Designing a minibinder against the basic strand face of PqqD

The difficulty of this site is that it asks for two kinds of chemistry side by side. The target is coenzyme PQQ synthesis protein D (PqqD) from Alphaproteobacteria, a small protein that carries the precursor peptide PqqA in the synthesis of the cofactor PQQ. The face in question is crowded with positive charge: Arg21, Arg24, Arg27, Lys29, Arg44, Lys97 and Arg98. Between these lies a greasy patch made by Leu38, Leu40, Ala41 and Leu45, and beside it a loop at Pro42 and Glu43 whose backbone is open to hydrogen bonding. A binder has to answer the charge, cover the grease and satisfy the backbone all at once.

Target sequence: MSETAQAPGQGVGQGSGIVPRLPRGVRLKFDETRGQWLLLAPERLVKVDDIAVAILKRCDGVATIEAIVEDLAATFAADRAQIDADVRRLLNELAAKRMVDL

The starting minibinder, 84 residues long, met this face mainly with its second and third helices, helped by a loop around residue 63 and by the fourth helix.

Starting binder sequence: MSEEKKRYKKMLEFLEKLYELVKEGKLTDEDEILYKMAMAREDAGIPPGFMQEAVRKAAKNPEDLSILQLIELYIKQYKKLVNQ

Predicted starting complex, target first:
Amino acid sequence: MSETAQAPGQGVGQGSGIVPRLPRGVRLKFDETRGQWLLLAPERLVKVDDIAVAILKRCDGVATIEAIVEDLAATFAADRAQIDADVRRLLNELAAKRMVDL
Amino acid sequence: MSEEKKRYKKMLEFLEKLYELVKEGKLTDEDEILYKMAMAREDAGIPPGFMQEAVRKAAKNPEDLSILQLIELYIKQYKKLVNQ
């Protein structure tokens, strides 16, 4: 019992521990009339494709980006590195519009 | 009144009507409320996300806001622009 483990430092890994979420007033909605998915906000409306929807449905304020990537890669039997790149690109774009909190 | 103030006034009038509908329970679907707000902003000719930062800064606990309180914050910010 001679060693003490310390908690990992914040901000060491790229995207490690980041838990994305949709902020208050931002909601994902299927527009039945036009057959398309929308990301709604009080003064902004963005059309999103099926891949974006799969990502955004997992932005629940609990799952880390790493967990989201693992789940999507397994679900779609897809290359994890490609999924990671797509997830980060989308979330950074939407965070710039304040439609995702990182 | 300047063209900008005319746009803000148009949005403010919409928000005040929306507020009353929501308060009276005549419109309860939050998705529809948000959709109507985004479309009203576009119809008034206001750029996307124009008031977003002002409302965010005015809210103490934005995650705890009811939809009615959120609309009220937008009304407050637009009133400042119309009345200056």

All structures here are models, and whether a swap helped, hurt or left binding unchanged was judged by computation, not at the bench.

The first variant put leucine in place of Tyr74, on the binder's fourth helix. It was computed to be strongly unfavorable, and the parent sequence stayed as it was. Tyr74 had lain against target Pro42 and Glu43. With leucine the model gave no arrangement reliable enough to read contacts from. Leucine is greasy but lacks the aromatic ring and the hydroxyl, and one or both may matter beside a proline and an acid.

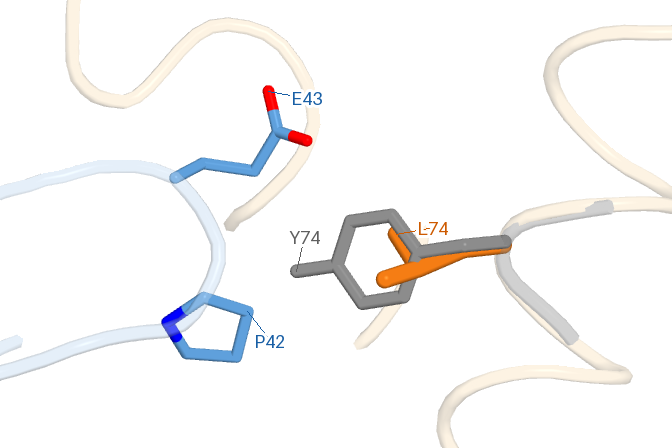
Close-up of leucine in place of Tyr74, with the old side chain in gray, the new one in orange and target residues Pro42 and Glu43 in blue. Dashes in these pictures mark polar contacts in a single prediction; some don't hold up in repeat predictions, and the text doesn't count them.

Next came isoleucine in place of Leu65, in the loop before the fourth helix. This swap was computed to be favorable and was carried forward. The residue's own recorded contact did not change: its backbone hydrogen-bonded to target Arg24 before and after. Elsewhere, binder Arg56 gained a salt bridge with target Asp101 and was no longer listed close to the like-charged Arg98. That shift may account for the gain, though the contacts do not show how residue 65 would cause it.

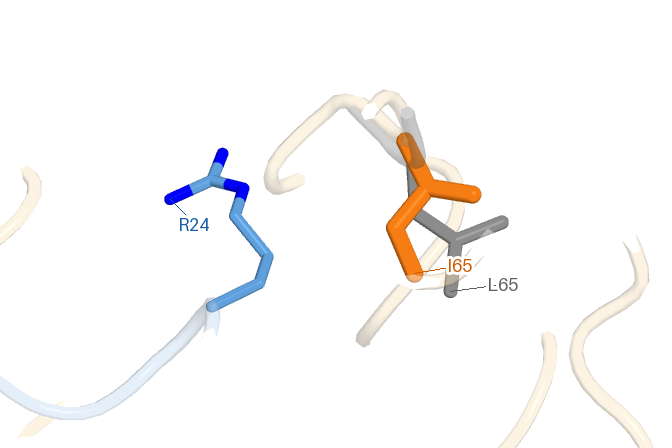
Close-up of isoleucine in place of Leu65, with target Arg24 drawn.

Tyrosine in place of Leu70, on the fourth helix, was computed to be unfavorable, so the parent sequence kept its leucine. Leu70 had only grazed target Gly25 and Pro42, whereas the tyrosine lay firmly against both. The cost appeared elsewhere: binder Tyr35 lost its contact with target Leu38 and Leu40, and the backbone hydrogen bond between binder Ala38 and target Pro42 disappeared. The larger side chain perhaps won local contact at the expense of its neighbors.

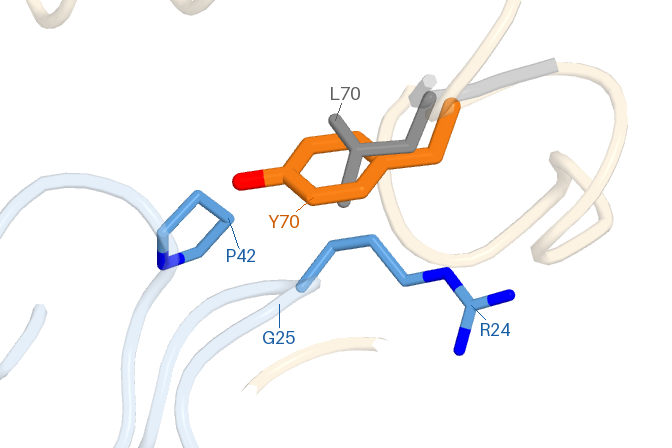
Close-up of tyrosine in place of Leu70, with target Arg24, Gly25 and Pro42 drawn.

With tyrosine in place of Gln52, on the third helix, the result was computed to be strongly unfavorable, and the swap was dropped. The glutamine side chain had hydrogen-bonded to the backbone of target Lys97 while resting on Arg98. Tyrosine kept only the contact with Arg98, and binder Tyr74's neighbor on the fourth helix, Tyr78, lost its contact with target Glu43. The ring may simply have been too large for this spot.

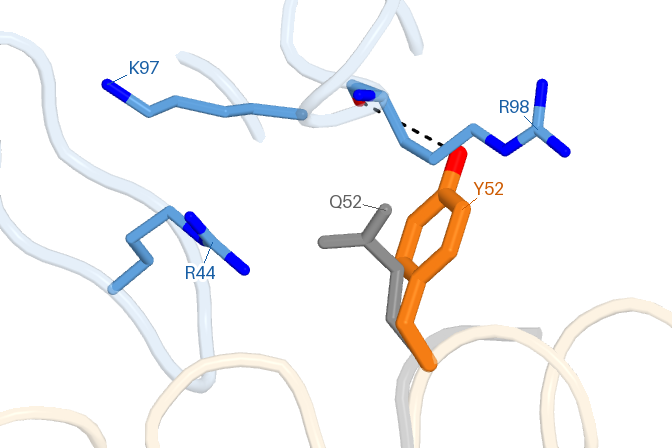
Close-up of tyrosine in place of Gln52, with target Arg44, Lys97 and Arg98 drawn.

Histidine in place of Arg41, on the second helix, was computed to be favorable and joined the parent sequence. The arginine side chain had bonded to the backbone of target Glu43; histidine bonded to the backbone of Pro42 instead and still lay against Glu43. Binder Asp31 gained a salt bridge with target Lys29, but binder Gly49 and Tyr78 lost their hydrogen bonds to Glu43. With gains and losses this mixed, the contacts do not clearly explain the improvement.

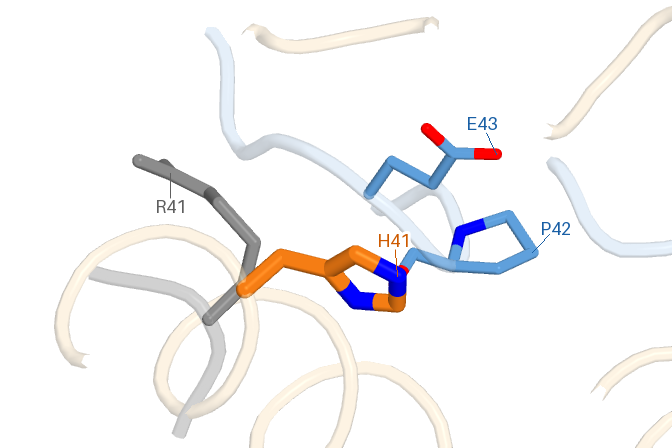
Close-up of histidine in place of Arg41, with target Pro42 and Glu43 drawn.

Aspartate in place of Glu30, on the second helix, was computed to be unfavorable and was not kept. Glu30 had formed a salt bridge with target Arg24 and rested on Arg27. Aspartate kept the second contact but lost the salt bridge. It carries the same charge on a shorter side chain, so reach is the likely reason.

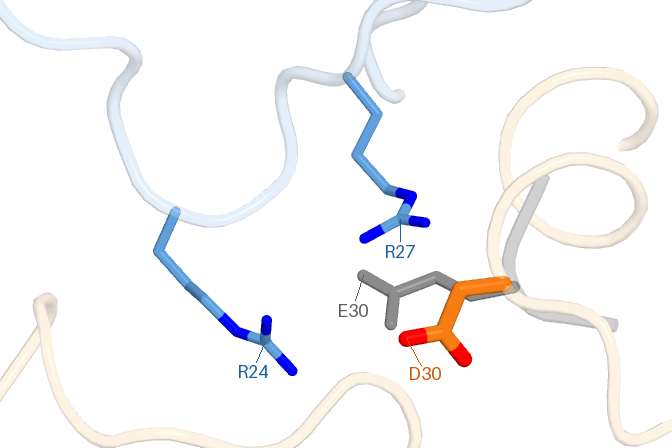
Close-up of aspartate in place of Glu30, with target Arg24 and Arg27 drawn.

Arginine in place of Glu63, in the loop before the fourth helix, was computed to be neutral, and the parent sequence retained glutamate. Glu63 had paired with target Arg21 and bonded to the backbone of Arg24, while sitting near the like-charged Asp101. Arginine gave up both bonds and faced Arg21 with matching charge. A loss might have been expected; a new salt bridge between binder Glu30 and target Arg27 may have offset it.

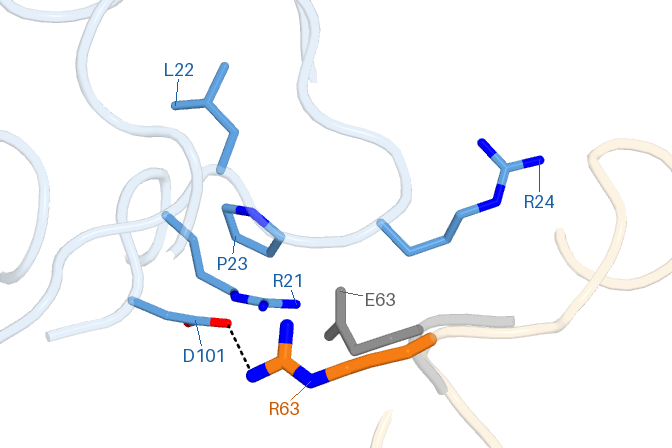
Close-up of arginine in place of Glu63, with target Arg21, Leu22, Pro23, Arg24 and Asp101 drawn.

Proline in place of Asp31, on the second helix, also came out as computed to be neutral and was left out. Asp31 had formed salt bridges with target Arg27 and Lys29 and touched Leu40; proline only rested on Lys29. Binder Arg56 lost its salt bridge with Asp101 as well, while Glu30 gained one with Arg27. The contacts leave the even result largely unexplained, especially as proline usually disturbs a helix.

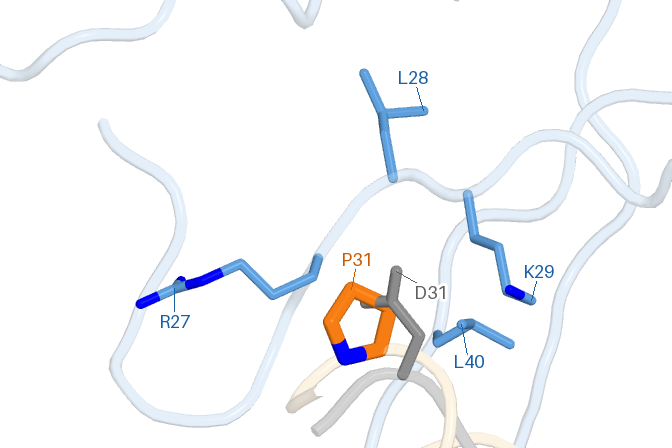
Close-up of proline in place of Asp31, with target Arg27, Leu28, Lys29 and Leu40 drawn.

For isoleucine in place of Leu34, on the second helix, the change was computed to be neutral, and leucine stayed. Leu34 had covered target Gly25, Arg27 and Pro42. Isoleucine held all three and added Leu40 and Ala41, though binder Tyr35 lost touch with Leu38. The two side chains are alike in size and greasiness, which fits the small effect.

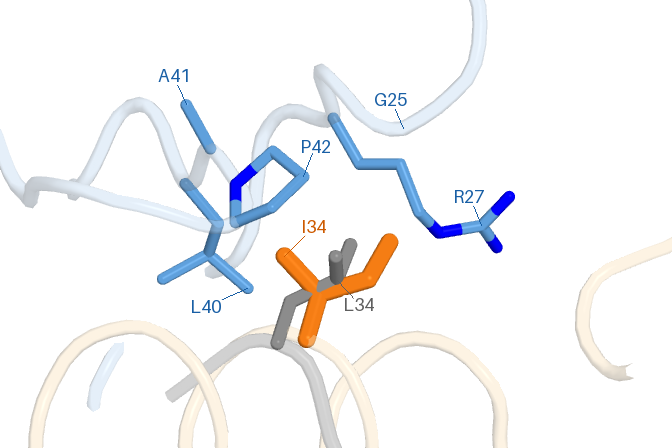
Close-up of isoleucine in place of Leu34, with target Gly25, Arg27, Leu40, Ala41 and Pro42 drawn.

Glycine in place of Glu30 was computed to be strongly unfavorable, and the parent sequence was unchanged. The salt bridge with target Arg24 vanished, and only a faint contact with Arg27 remained. Binder Glu63 also lost its bond to the backbone of Arg24. Glycine has no side chain to offer charge or cover, which probably explains much of the loss.

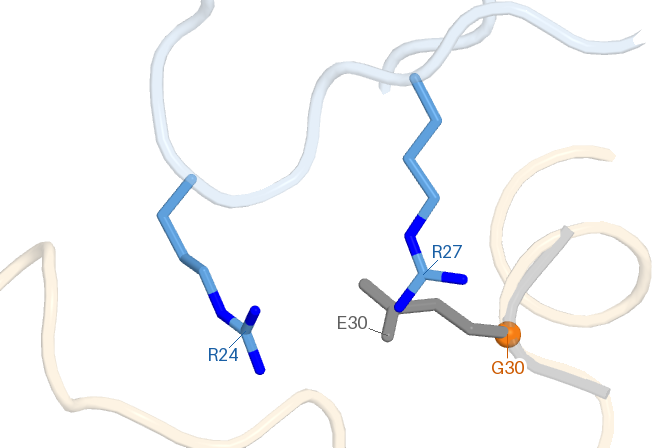
Close-up of glycine in place of Glu30, with target Arg24 and Arg27 drawn.

Tyrosine in place of Pro62, in the same loop as Glu63, was computed to be favorable and was carried forward. Proline had hardly reached target Arg24. The tyrosine side chain lay against Arg24 and hydrogen-bonded to its backbone, and the neighboring Glu63 gained contact with Pro23 and Arg24. Binder Asp31 lost its salt bridge with Lys29. An aromatic, polar side chain beside an arginine is a plausible source of the gain.

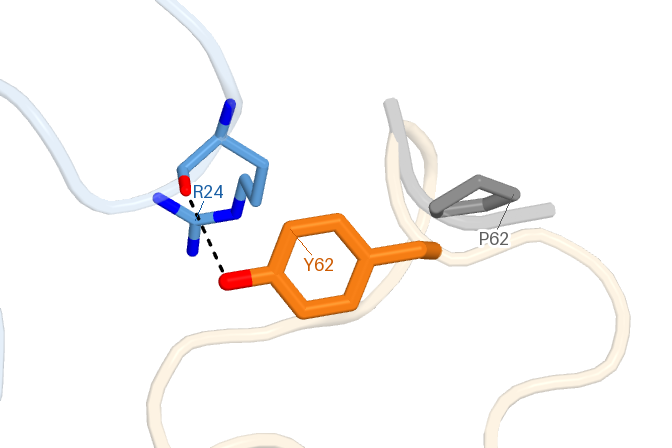
Close-up of tyrosine in place of Pro62, with target Arg24 drawn.

Valine in place of Met51, at the start of the third helix, was computed to be neutral, so methionine remained. The backbone of Met51 had hydrogen-bonded to target Glu43, whereas valine made only slight contact there. Binder Arg56 was no longer listed close to Arg98, a relief of like charge that may have balanced the lost bond.

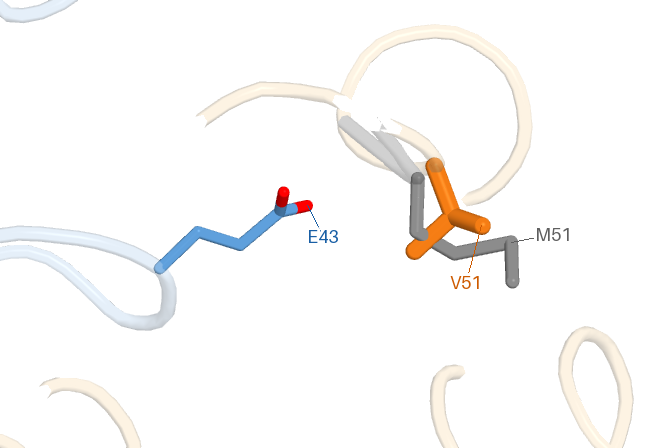
Close-up of valine in place of Met51, with target Glu43 drawn.

Alanine in place of Leu34 was computed to be strongly unfavorable and was set aside. Contact with target Gly25, Arg27 and Pro42 was lost, leaving only Leu40. Binder Glu30 also exchanged its salt bridge with Arg24 for one with Arg27. Alanine is probably too small to cover the surface that leucine had covered.

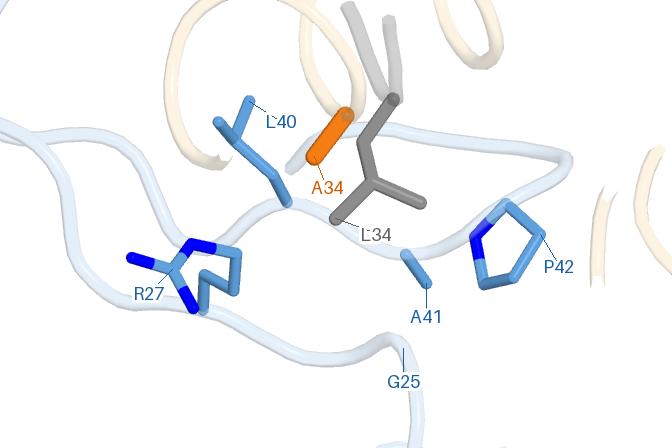
Close-up of alanine in place of Leu34, with target Gly25, Arg27, Leu40, Ala41 and Pro42 drawn.

Tryptophan in place of Tyr62 was computed to be neutral, and tyrosine was kept. Both side chains hydrogen-bonded to the backbone of target Arg24 and lay against it. Either aromatic seems able to do the same work here.

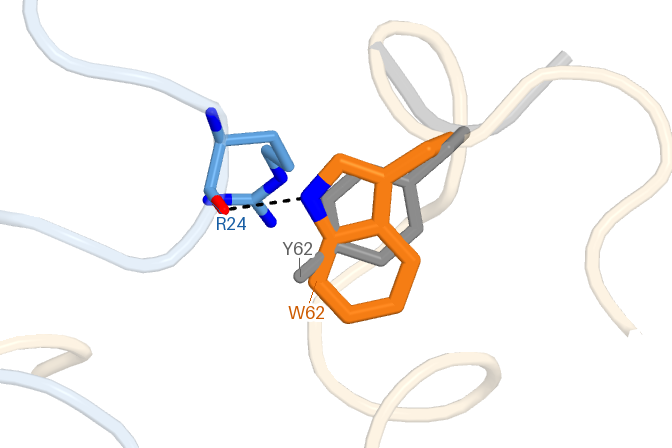
Close-up of tryptophan in place of Tyr62, with target Arg24 drawn.

Leucine in place of Gln52 was computed to be neutral and was not adopted. In the parent model of this stage, Gln52 no longer bonded to Lys97; its backbone bonded to target Glu43 and its side chain rested on Arg98. Leucine, similar in size, preserved both contacts.

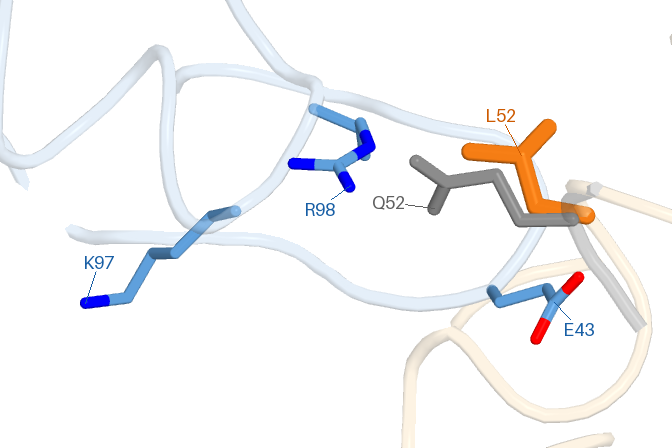
Close-up of leucine in place of Gln52, with target Glu43, Lys97 and Arg98 drawn.

Phenylalanine in place of Tyr35, on the second helix, was computed to be neutral, leaving the parent sequence with tyrosine. Tyr35 had covered target Leu38, Leu40 and Leu45; phenylalanine kept Leu38 and Leu45, and binder Asp31 gained a salt bridge with Lys29. The hydroxyl appears dispensable against this greasy patch.

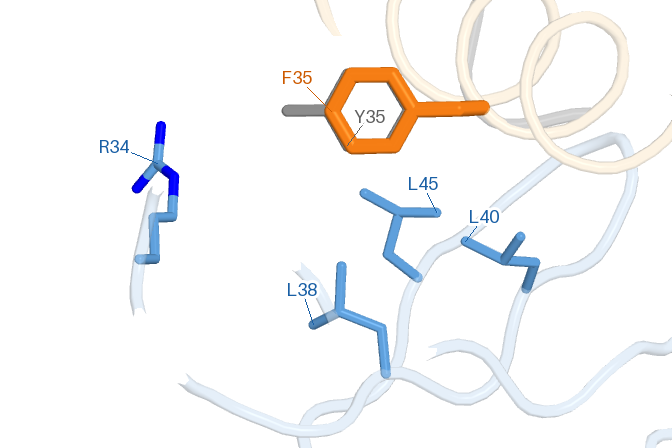
Close-up of phenylalanine in place of Tyr35, with target Arg34, Leu38, Leu40 and Leu45 drawn.

The overall best was therefore the starting binder with isoleucine at 65, histidine at 41 and tyrosine at 62. Together these swaps were computed to be strongly favorable relative to the start, and the predicted interface was confident.

Final binder sequence: MSEEKKRYKKMLEFLEKLYELVKEGKLTDEDEILYKMAMAHEDAGIPPGFMQEAVRKAAKNYEDISILQLIELYIKQYKKLVNQ

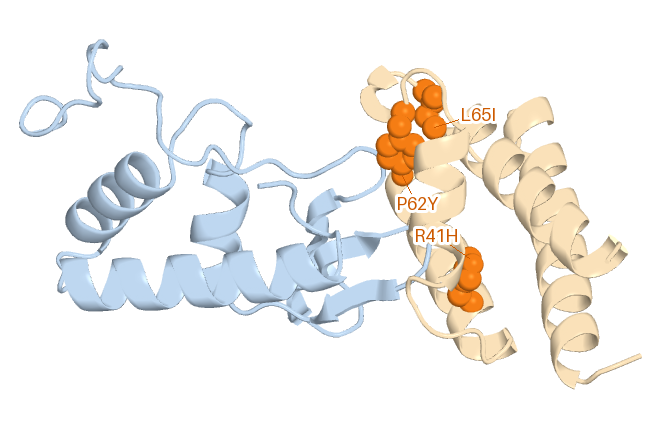
The whole final complex, with the target in pale blue, the binder in pale orange and the side chains that differ from the start as orange spheres.

What the predictions favored at this target was a binder that matched each part of the face in kind. Position 30 called for a glutamate long enough to reach Arg24; a shorter acid and a bare glycine both cost predicted binding. Position 34 needed a branched greasy side chain, leucine or isoleucine, and not alanine. Position 62 suited a large aromatic that could also hydrogen-bond to the backbone of Arg24. Position 74 favored tyrosine over leucine beside Pro42 and Glu43, and position 41 favored histidine over arginine, for reasons the contacts left open. Position 65 preferred isoleucine to leucine, also without a clear local cause. Position 35 accepted tyrosine or phenylalanine over the leucine patch. Position 52 tolerated glutamine or leucine but not tyrosine, and position 70 was likewise better without tyrosine, so added bulk is best treated with caution at both. Positions 31, 51 and 63 were forgiving of the single swap tried at each, even where salt bridges or hydrogen bonds were lost, which is a reminder that a contact seen in a model is not always one that the predicted binding depends on.